# Mutating a minibinder against a YkgJ family cysteine cluster protein

Our target was a YkgJ family cysteine cluster protein from Methanomicrobiales.

Target sequence: MESEFSCTLCGRCCNGFGRYIRIDQQTGNTYRCTLTLTKETFRAIPDPGRSDLLKDRSYFRDHPHACPFLRKEDEERIICTIHGSRPRFCRDYVCCTGRIGRDSVICGEMKGRRDIRTDDPDLLRRWSELVALYGGSDDAVWKQQVQEALQKDGYEVVYYA

Starting binder sequence: MKIRRFIRRGYNIKVEITKKYITAYLKVGKHEKVALMEKKDSRYSEELIIKFLADNLIEEAEQ

The predicted pose of the binder on its target:
């Protein structure tokens, strides 16, 4: 059993998706696109309030292979302007942020900001408690508190990056 | 579980394939980057998913 993946809107994986996503046509606020790996088409609709960001293409100077819908909202935030209507292929792609082990066996995979994949019901229950206690904290405090708590419980915690 | 290891664009890639997921790992020095994809949609071949995961991790590492 696992929590549902919540995308962090960091742009980490989307900075390469432009190799595979082509905009074929725009009609009003709707974009018809092709996923070139599978030749599937999909419709993309900018999230409310995000259509104007698509006019600014300066993001691609530093990220030439980024998804055509990826934009910098401000100096610290990168967003997917079609997040609500993103295709299934993008929904199935999960960035992993760390792993949790016990006795040198992996028992959980940390996903996104506050999500986990685990078949261990004790870890899932403990994870839910930690989300309730620290889920509202900034990411640095969250990561520190989760690692400290799980290591005290006897887990091994490794963050990727 | 099936494990594959290969070199792509100069990077060492490890892939773990299970019934539900394909997980890719890229390690450069002490840094590790990991992503996975669910195998829910039978339209995507195993090789296509592996290529997509590997290329995305490499793109992340090159930034």
């Amino acid at each position: 059993m696992e929590s549902e993946f919540s995308c962090t809107l960091c742009g980490r994986c989307c900075n390469g998706f432009g190799r595979y996503i082509r905009i074929d046509q725009q009609t009003g606020n709707t974009y018809r696109c092709t996923l070139t790996l599978t030749k599937e088409t999909f419709r993309a609709i900018p999230d409310p309030g995000r259509s104007d960001l698509l006019k600014d293409r300066s993001y691609f100077r530093d990220h030439p292979h980024a998804c055509p819908f990826l934009r910098k909202e401000d100096e610290e935030r990168i967003i997917c302007t079609i997040h609500g209507s993103r295709p299934r292929f993008c929904r199935d792609y999960v960035c992993c942020t760390g792993r949790i082990g016990r006795d040198s066996v992996i028992c959980g995979e940390m996903k996104g900001r506050r999500d986990i994949r685990t078949d261990d019901p004790d870890l899932l229950r403990r994870w839910s408690e930690l989300v309730a206690l620290y889920g509202g904290s900034d990411d640095a405090v969250w990561k520190q508190q989760v690692q400290e708590a799980l290591q005290k419980d006897g887990y091994e915690v490794v963050y990727y990056a | 579980m099936k494990i594959r290891r290969f070199i792509r664009r100069g990077y060492n890639i490890k892939v773990e394939i299970t019934k539900k997921y394909i997980t890719a790992y890229l390690k450069v020095g002490k840094h590790e980057k990991v992503a996975l994809m669910e195998k829910k949609d039978s339209r995507y071949s195993e090789e296509l998913i592996i290529k997509f995961l590997a290329d995305n991790l490499i793109e992340e590492a090159e930034q």

Every structure and every change in binding described here was predicted by computation, not measured.

## L48V

As a result of L48V, predicted affinity toward the target was neither gained nor lost. Leu48, on the binder's helix, had rested against the target's Leu37, Thr38 and Phe89, while the shorter valine reached only Leu37. The extra reach seemed dispensable, and the parent sequence stayed as it was.

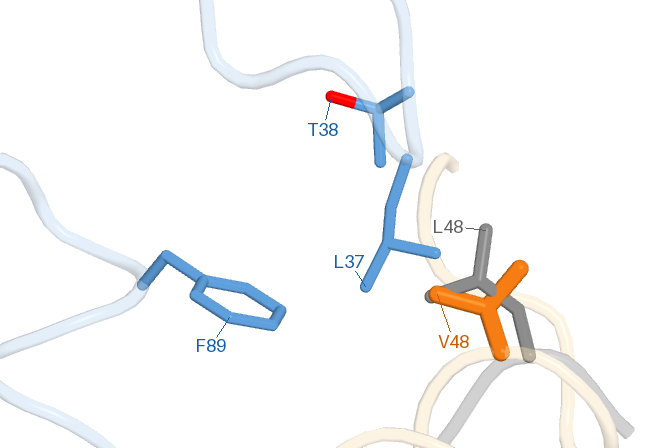
L48V beside target Leu37, Thr38 and Phe89, with the old side chain in gray, the new one in orange and target residues in blue. Dashes in these pictures mark polar contacts in a single prediction; the text goes by what most predictions agree on, which may be fewer bonds.

## E59D

The E59D mutant's modelled binding paralleled that of the parent sequence, which we kept. Glu59, on the same helix, had touched target Gly16 and His65 and formed a salt bridge with Arg19. Aspartate gave up the first two contacts but preserved the charge pair, which may be why little changed.

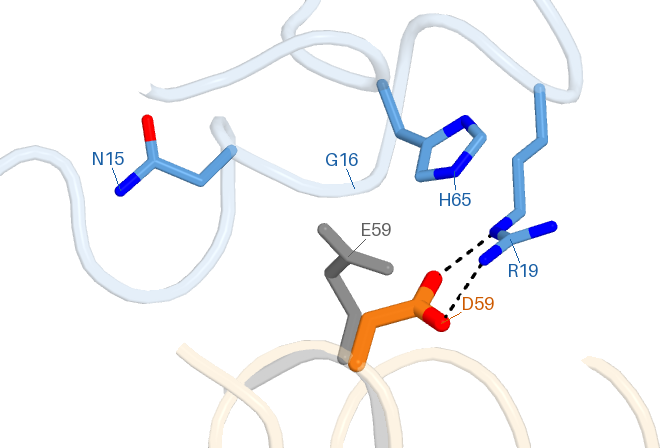
E59D with target Asn15, Gly16, Arg19 and His65.

## Y21R+V34F+Y44F+F52Y

The Y21R+V34F+Y44F+F52Y mutations reduced predicted affinity and were dropped. All four binder positions had been in contact, including Val34 against target Cys96 and Tyr160, and Phe52 within a largely aromatic patch. The mutant could not be placed reliably on the target, so we had no new contacts to inspect and no way to single out one mutation.

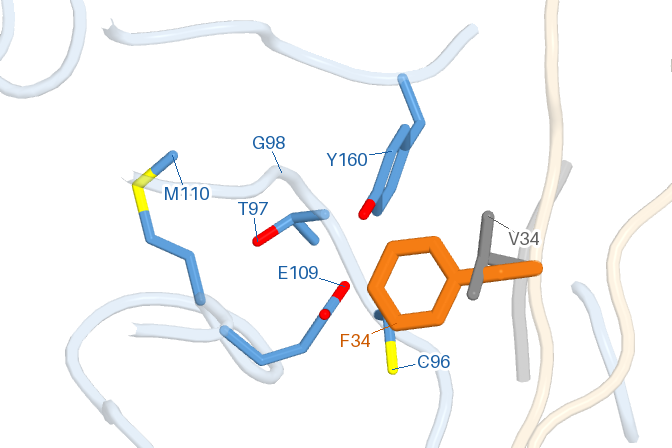
V34F laid onto the parent's pose, near target Cys96, Thr97, Gly98, Glu109, Met110 and Tyr160.

## F52H

With F52H, computed affinity was neither gained nor lost. Phe52, on the binder's helix, had nestled among target Phe17, Tyr20, Leu37, Phe89 and Tyr93, and histidine kept all of these except Tyr20. A smaller, more polar ring could apparently do much the same job. The parent sequence retained phenylalanine.

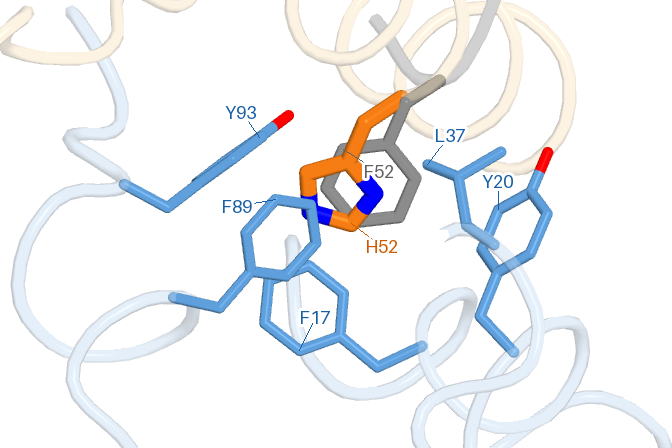
F52H among target Phe17, Tyr20, Leu37, Phe89 and Tyr93.

## Y21A+E32K+R43M+Y44F

The Y21A+E32K+R43M+Y44F mutant underperformed the parent sequence in predicted binding and was set aside. Consider what it removed: the charges that paired binder Glu32 and Arg43 with target Arg99 and Glu40, and the hydroxyls of binder Tyr21 and Tyr44, which had hydrogen-bonded to target Glu2 and Glu40. Losing these polar partners together may have been costly, but no dependable model of the complex emerged to check that.

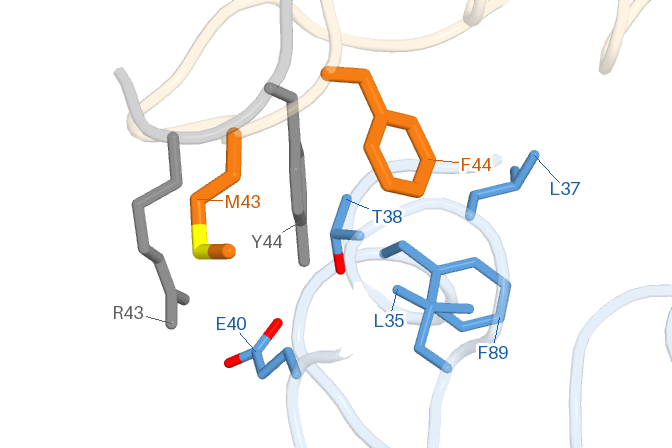
Y44F and R43M with target Leu35, Leu37, Thr38, Glu40 and Phe89.

## Y21D+L36M+D41Y+R43K

The Y21D+L36M+D41Y+R43K combination was neutral with respect to predicted affinity, and we did not carry it forward. Binder Asp21 gained a salt bridge to target Arg117, while binder Lys43 lost the one arginine had made to target Glu40, so the two may have offset each other. Binder Met36 preserved the backbone hydrogen bond to target Val94, and position 41, in a binder loop, only grazed target Arg88 either way.

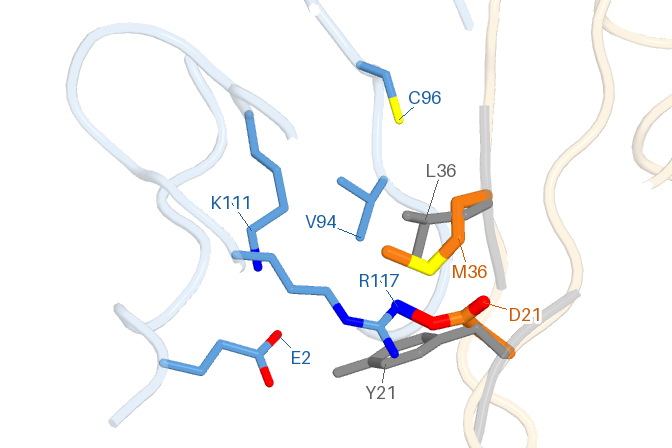
L36M and Y21D with target Glu2, Val94, Cys96, Lys111 and Arg117.

## A35V

As a result of A35V, predicted affinity was gained, and this mutant became the parent sequence. Position 35 lay in the binder's fourth strand, which paired backbone to backbone with the target. Both alanine and valine leaned on target Tyr93, and some contacts elsewhere disappeared, including those to target Ala161, so the contacts alone did not explain the gain. Valine may have filled the space better, or its preference for strands may have steadied this edge.

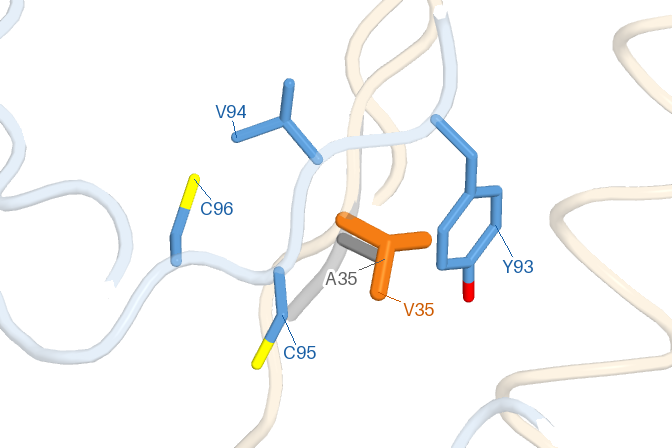
A35V with target Tyr93, Val94, Cys95 and Cys96.

## Y21F+K33F+E38K+E59F

The Y21F+K33F+E38K+E59F mutant far outperformed the parent sequence in modelled binding and replaced it. Let's take the charges first. Binder Lys33 had sat near target Arg12, and binder Glu38 near target Asp92, both like-charge pairings. Now the binder's Phe33 made no lasting contact, while its Lys38 kept the backbone hydrogen bond to target Asp92 and lay against Asp92 and Val94.

Then the rings: binder Phe59 traded a salt bridge for broad contact with target Asn15, Gly16, Arg19 and His65, and the ring at binder position 21 moved from target Arg117 to Tyr160 and Ala161. The whole binder shifted too, bringing its Glu16 to target Arg113 and its Tyr25 to target Gly112. Less repulsion and better packing could both have contributed, and this mutant alone could not separate them.

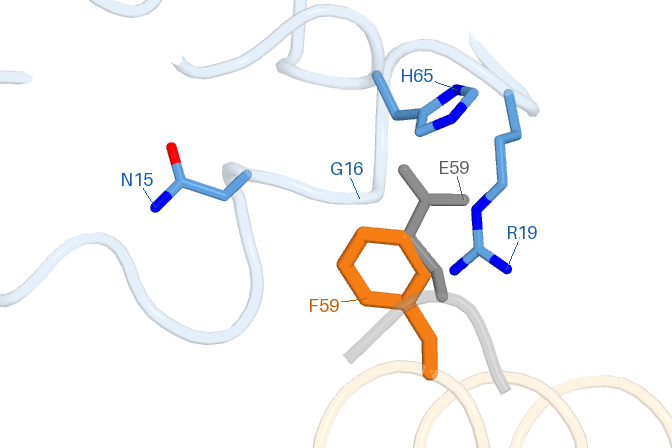
E59F with target Asn15, Gly16, Arg19 and His65.

## E32L

The E32L mutation sharply reduced predicted affinity and was discarded. In the current parent, Glu32 on the binder's fourth strand had hydrogen-bonded to the backbone of target Arg113 and Arg114, while its own backbone bonded to target Asp115. Leucine settled by target Tyr160 and Ala161 instead, and binder Tyr25 and Val34 lost contacts as well. A hydrocarbon side chain cannot accept hydrogen bonds, so the mutation probably released an anchor on this target loop.

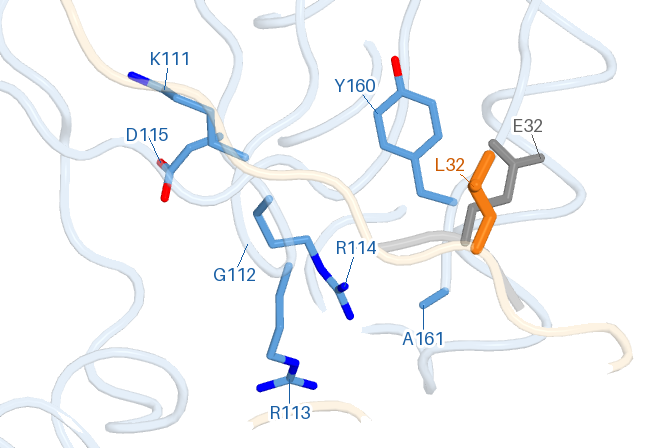
E32L with target Lys111 through Asp115, Tyr160 and Ala161.

## F59T

With F59T, computed affinity was lost, so phenylalanine stayed. Where the binder's ring had covered target Asn15, Gly16, Arg19 and His65, threonine only brushed Gly16 and Arg19. New hydrogen bonds from binder Gln63 apparently did not make up the difference. This suggested that the broad face of the ring was doing useful work.

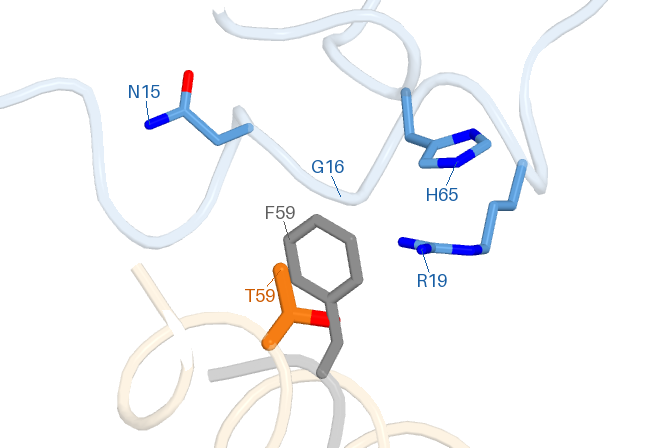
F59T with target Asn15, Gly16, Arg19 and His65.

## F21W

The F21W mutant's predicted binding paralleled that of the parent sequence, which remained in place. Phe21, on the binder's third strand, had touched target Tyr160 and Ala161. Tryptophan instead lay against target Glu2 and Arg117 and hydrogen-bonded to Glu2, seemingly an even exchange.

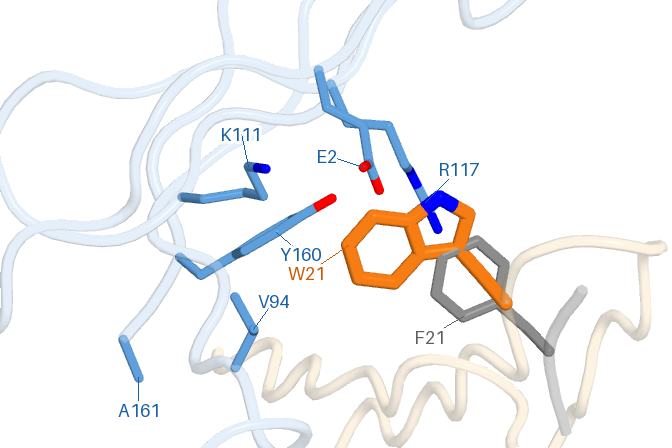
F21W with target Glu2, Val94, Lys111, Arg117, Tyr160 and Ala161.

## L36V+R43I+N56F+F59V

The L36V+R43I+N56F+F59V mutations greatly reduced expected affinity and were not kept. Binder Val36 held on to target Val94 but lost Cys96, binder Ile43 could not form the salt bridge to target Glu40, and binder Val59 hardly reached the surface. Binder Phe56 did meet target Phe17 and Tyr93, although the binder's Phe52 came off that tyrosine. Given F59T, shrinking position 59 probably contributed, but its share was unknown.

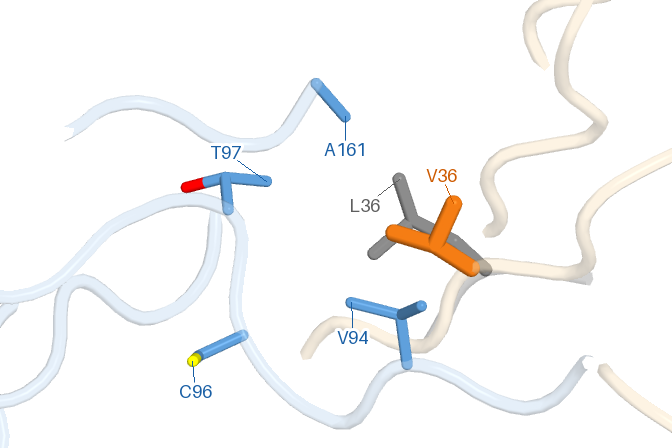
L36V with target Val94, Cys96, Thr97 and Ala161.

## K38M

As a result of K38M, predicted affinity was lost, and lysine stayed. Methionine found contacts with target Phe89, Asp92 and Tyr93, but the fourth strand's backbone hydrogen bond to Asp92 disappeared. The binder shifted, and its Glu32 lost the hydrogen bonds to target Arg113, Arg114 and Asp115. A positive side chain beside the acidic target Asp92 may have helped keep the strand aligned.

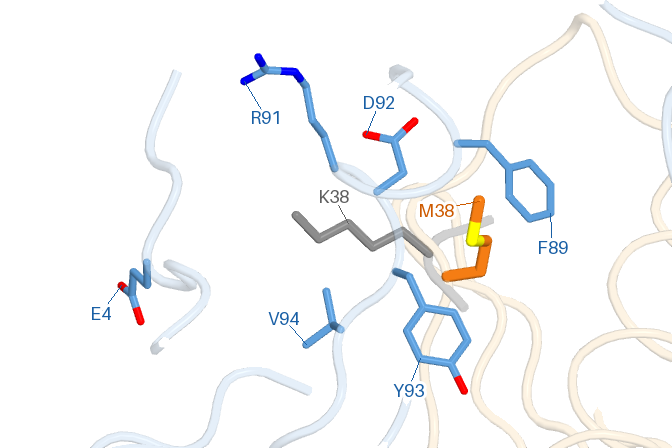
K38M with target Glu4, Phe89 and Arg91 through Val94.

## F21V

The F21V mutant underperformed the parent sequence in modelled binding and was dropped. Phenylalanine had reached target Tyr160 and Ala161, whereas valine found no stable partner, and the salt bridge from binder Glu60 to target Lys111 also vanished. Taken with F21W, this suggested that reaching the target from here mattered more than the exact partner.

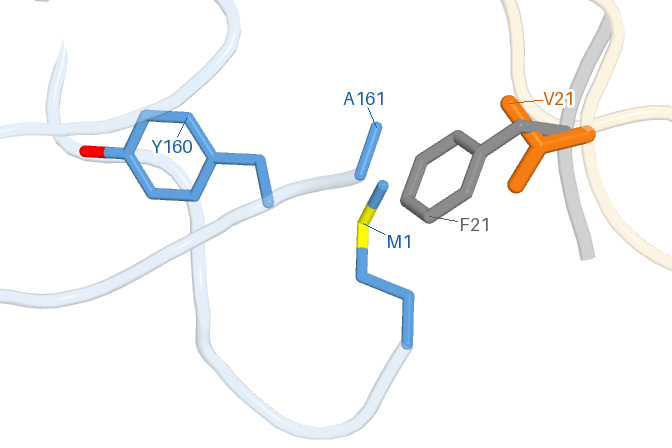
F21V with target Met1, Tyr160 and Ala161.

## E16L

The E16L mutation was neutral with respect to predicted affinity, leaving the parent sequence unchanged. Glu16, on the binder's second strand, had formed a salt bridge with target Arg113, and leucine made no persistent contact. However, binder Lys14 no longer sat near that like-charged arginine, and binder Glu32 gained a salt bridge to target Arg99. These adjustments may have covered the loss.

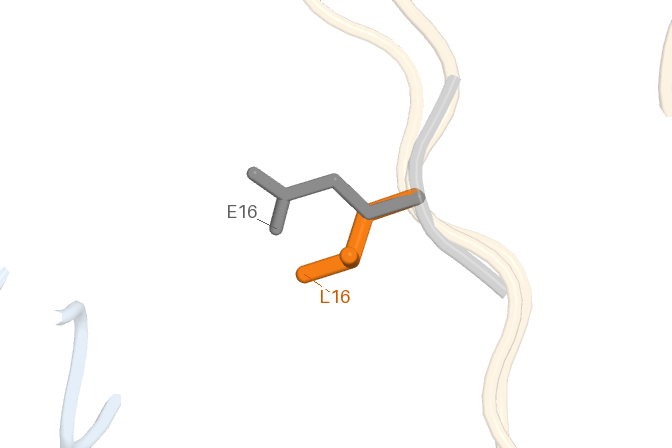
E16L, with the old binder laid onto the new pose and no target residue near enough to draw.

## L36F+M37N+D55Y+N56L

With L36F+M37N+D55Y+N56L, a great deal of predicted affinity was lost, and we kept the parent sequence. Binder Leu36 had rested on target Val94 and Cys96, and binder Met37 on target Phe89, Asp92 and Tyr93. On the binder's helix, Asp55 had been peripheral, while Asn56 had hydrogen-bonded to target Arg19. Added bulk and polarity might have disturbed the pairing strand, but without a trustworthy bound arrangement that remained a guess.

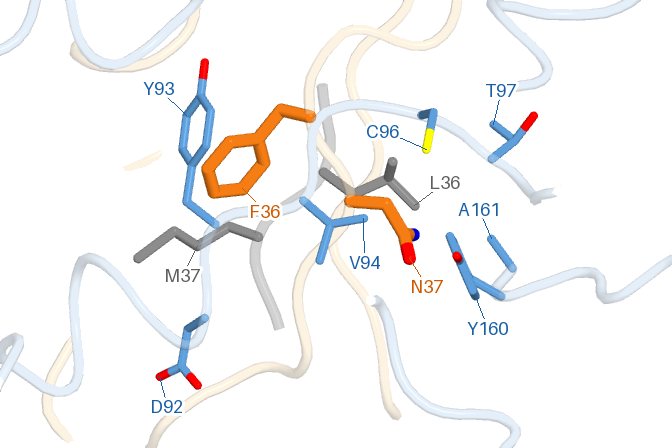
L36F and M37N laid onto the parent's pose, near target Asp92, Tyr93, Val94, Cys96, Thr97, Tyr160 and Ala161.

## N56M

The N56M mutant outperformed the parent sequence in predicted binding and was carried forward. Asn56, on the binder's helix, had touched target Tyr93 and hydrogen-bonded to Arg19. Methionine gave up that bond, kept Tyr93 and extended to target Cys13, Gly16 and Phe17. A long, flexible, nonpolar side chain probably suited this hydrophobic spot better, even though binder Phe59 lost its contact with target Arg19.

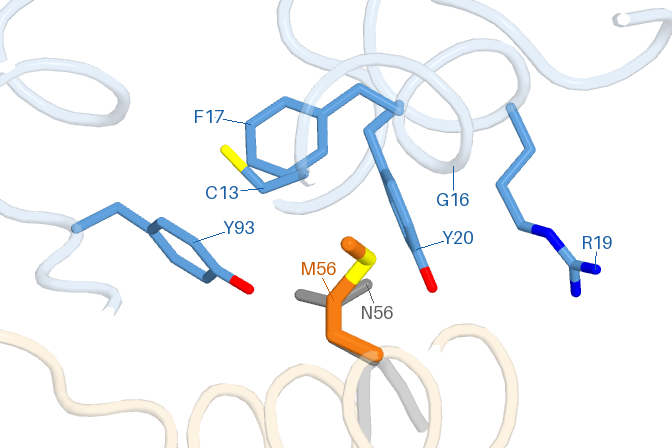
N56M with target Cys13, Gly16, Phe17, Arg19, Tyr20 and Tyr93.

## Y21F+K33F+A35V+E38K+N56M+E59F

That brought us to the best design overall, Y21F+K33F+A35V+E38K+N56M+E59F, which was predicted to bind far better than the starting binder, through a confidently modelled interface.

Final binder sequence: MKIRRFIRRGYNIKVEITKKFITAYLKVGKHEFVVLMKKKDSRYSEELIIKFLADMLIFEAEQ

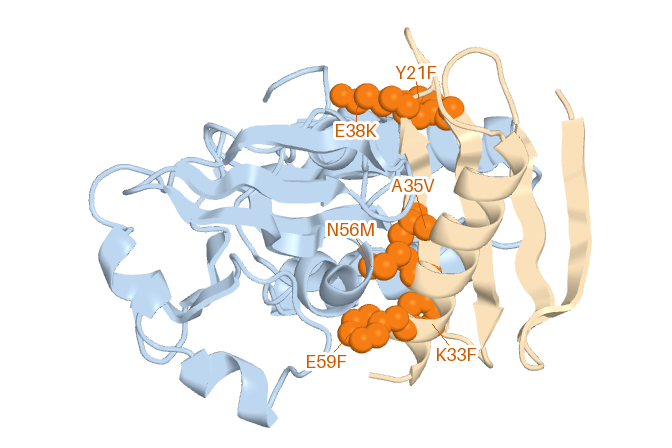
The whole final complex, with the target in pale blue, the binder in pale orange and side chains that differ from the start as orange spheres.

So what did this target want? First, the predictions favored a binder strand paired with the backbone of target Asp92 and Val94. It carried nonpolar side chains at positions 34 to 37, with valine preferred to alanine at 35. At one end, lysine was preferred to methionine at 38, and at the other, binder Glu32 held the backbone of target Arg113 and Arg114.

Second, they favored a hydrophobic helix face. That meant a ring at binder position 52 among target Phe17, Phe89 and Tyr93, methionine at 56, and phenylalanine at 59 over target Asn15, Gly16 and His65. On the binder's third strand, a large aromatic residue at 21 did better than valine. There was some latitude, since the binder tolerated valine at 48, histidine at 52 and leucine at 16.

Finally, the predictions argued against replacing binder Glu32 or Lys38 with nonpolar residues and against shrinking its Phe21 or Phe59. They also advised care in changing several established contacts at once, particularly along the pairing strand.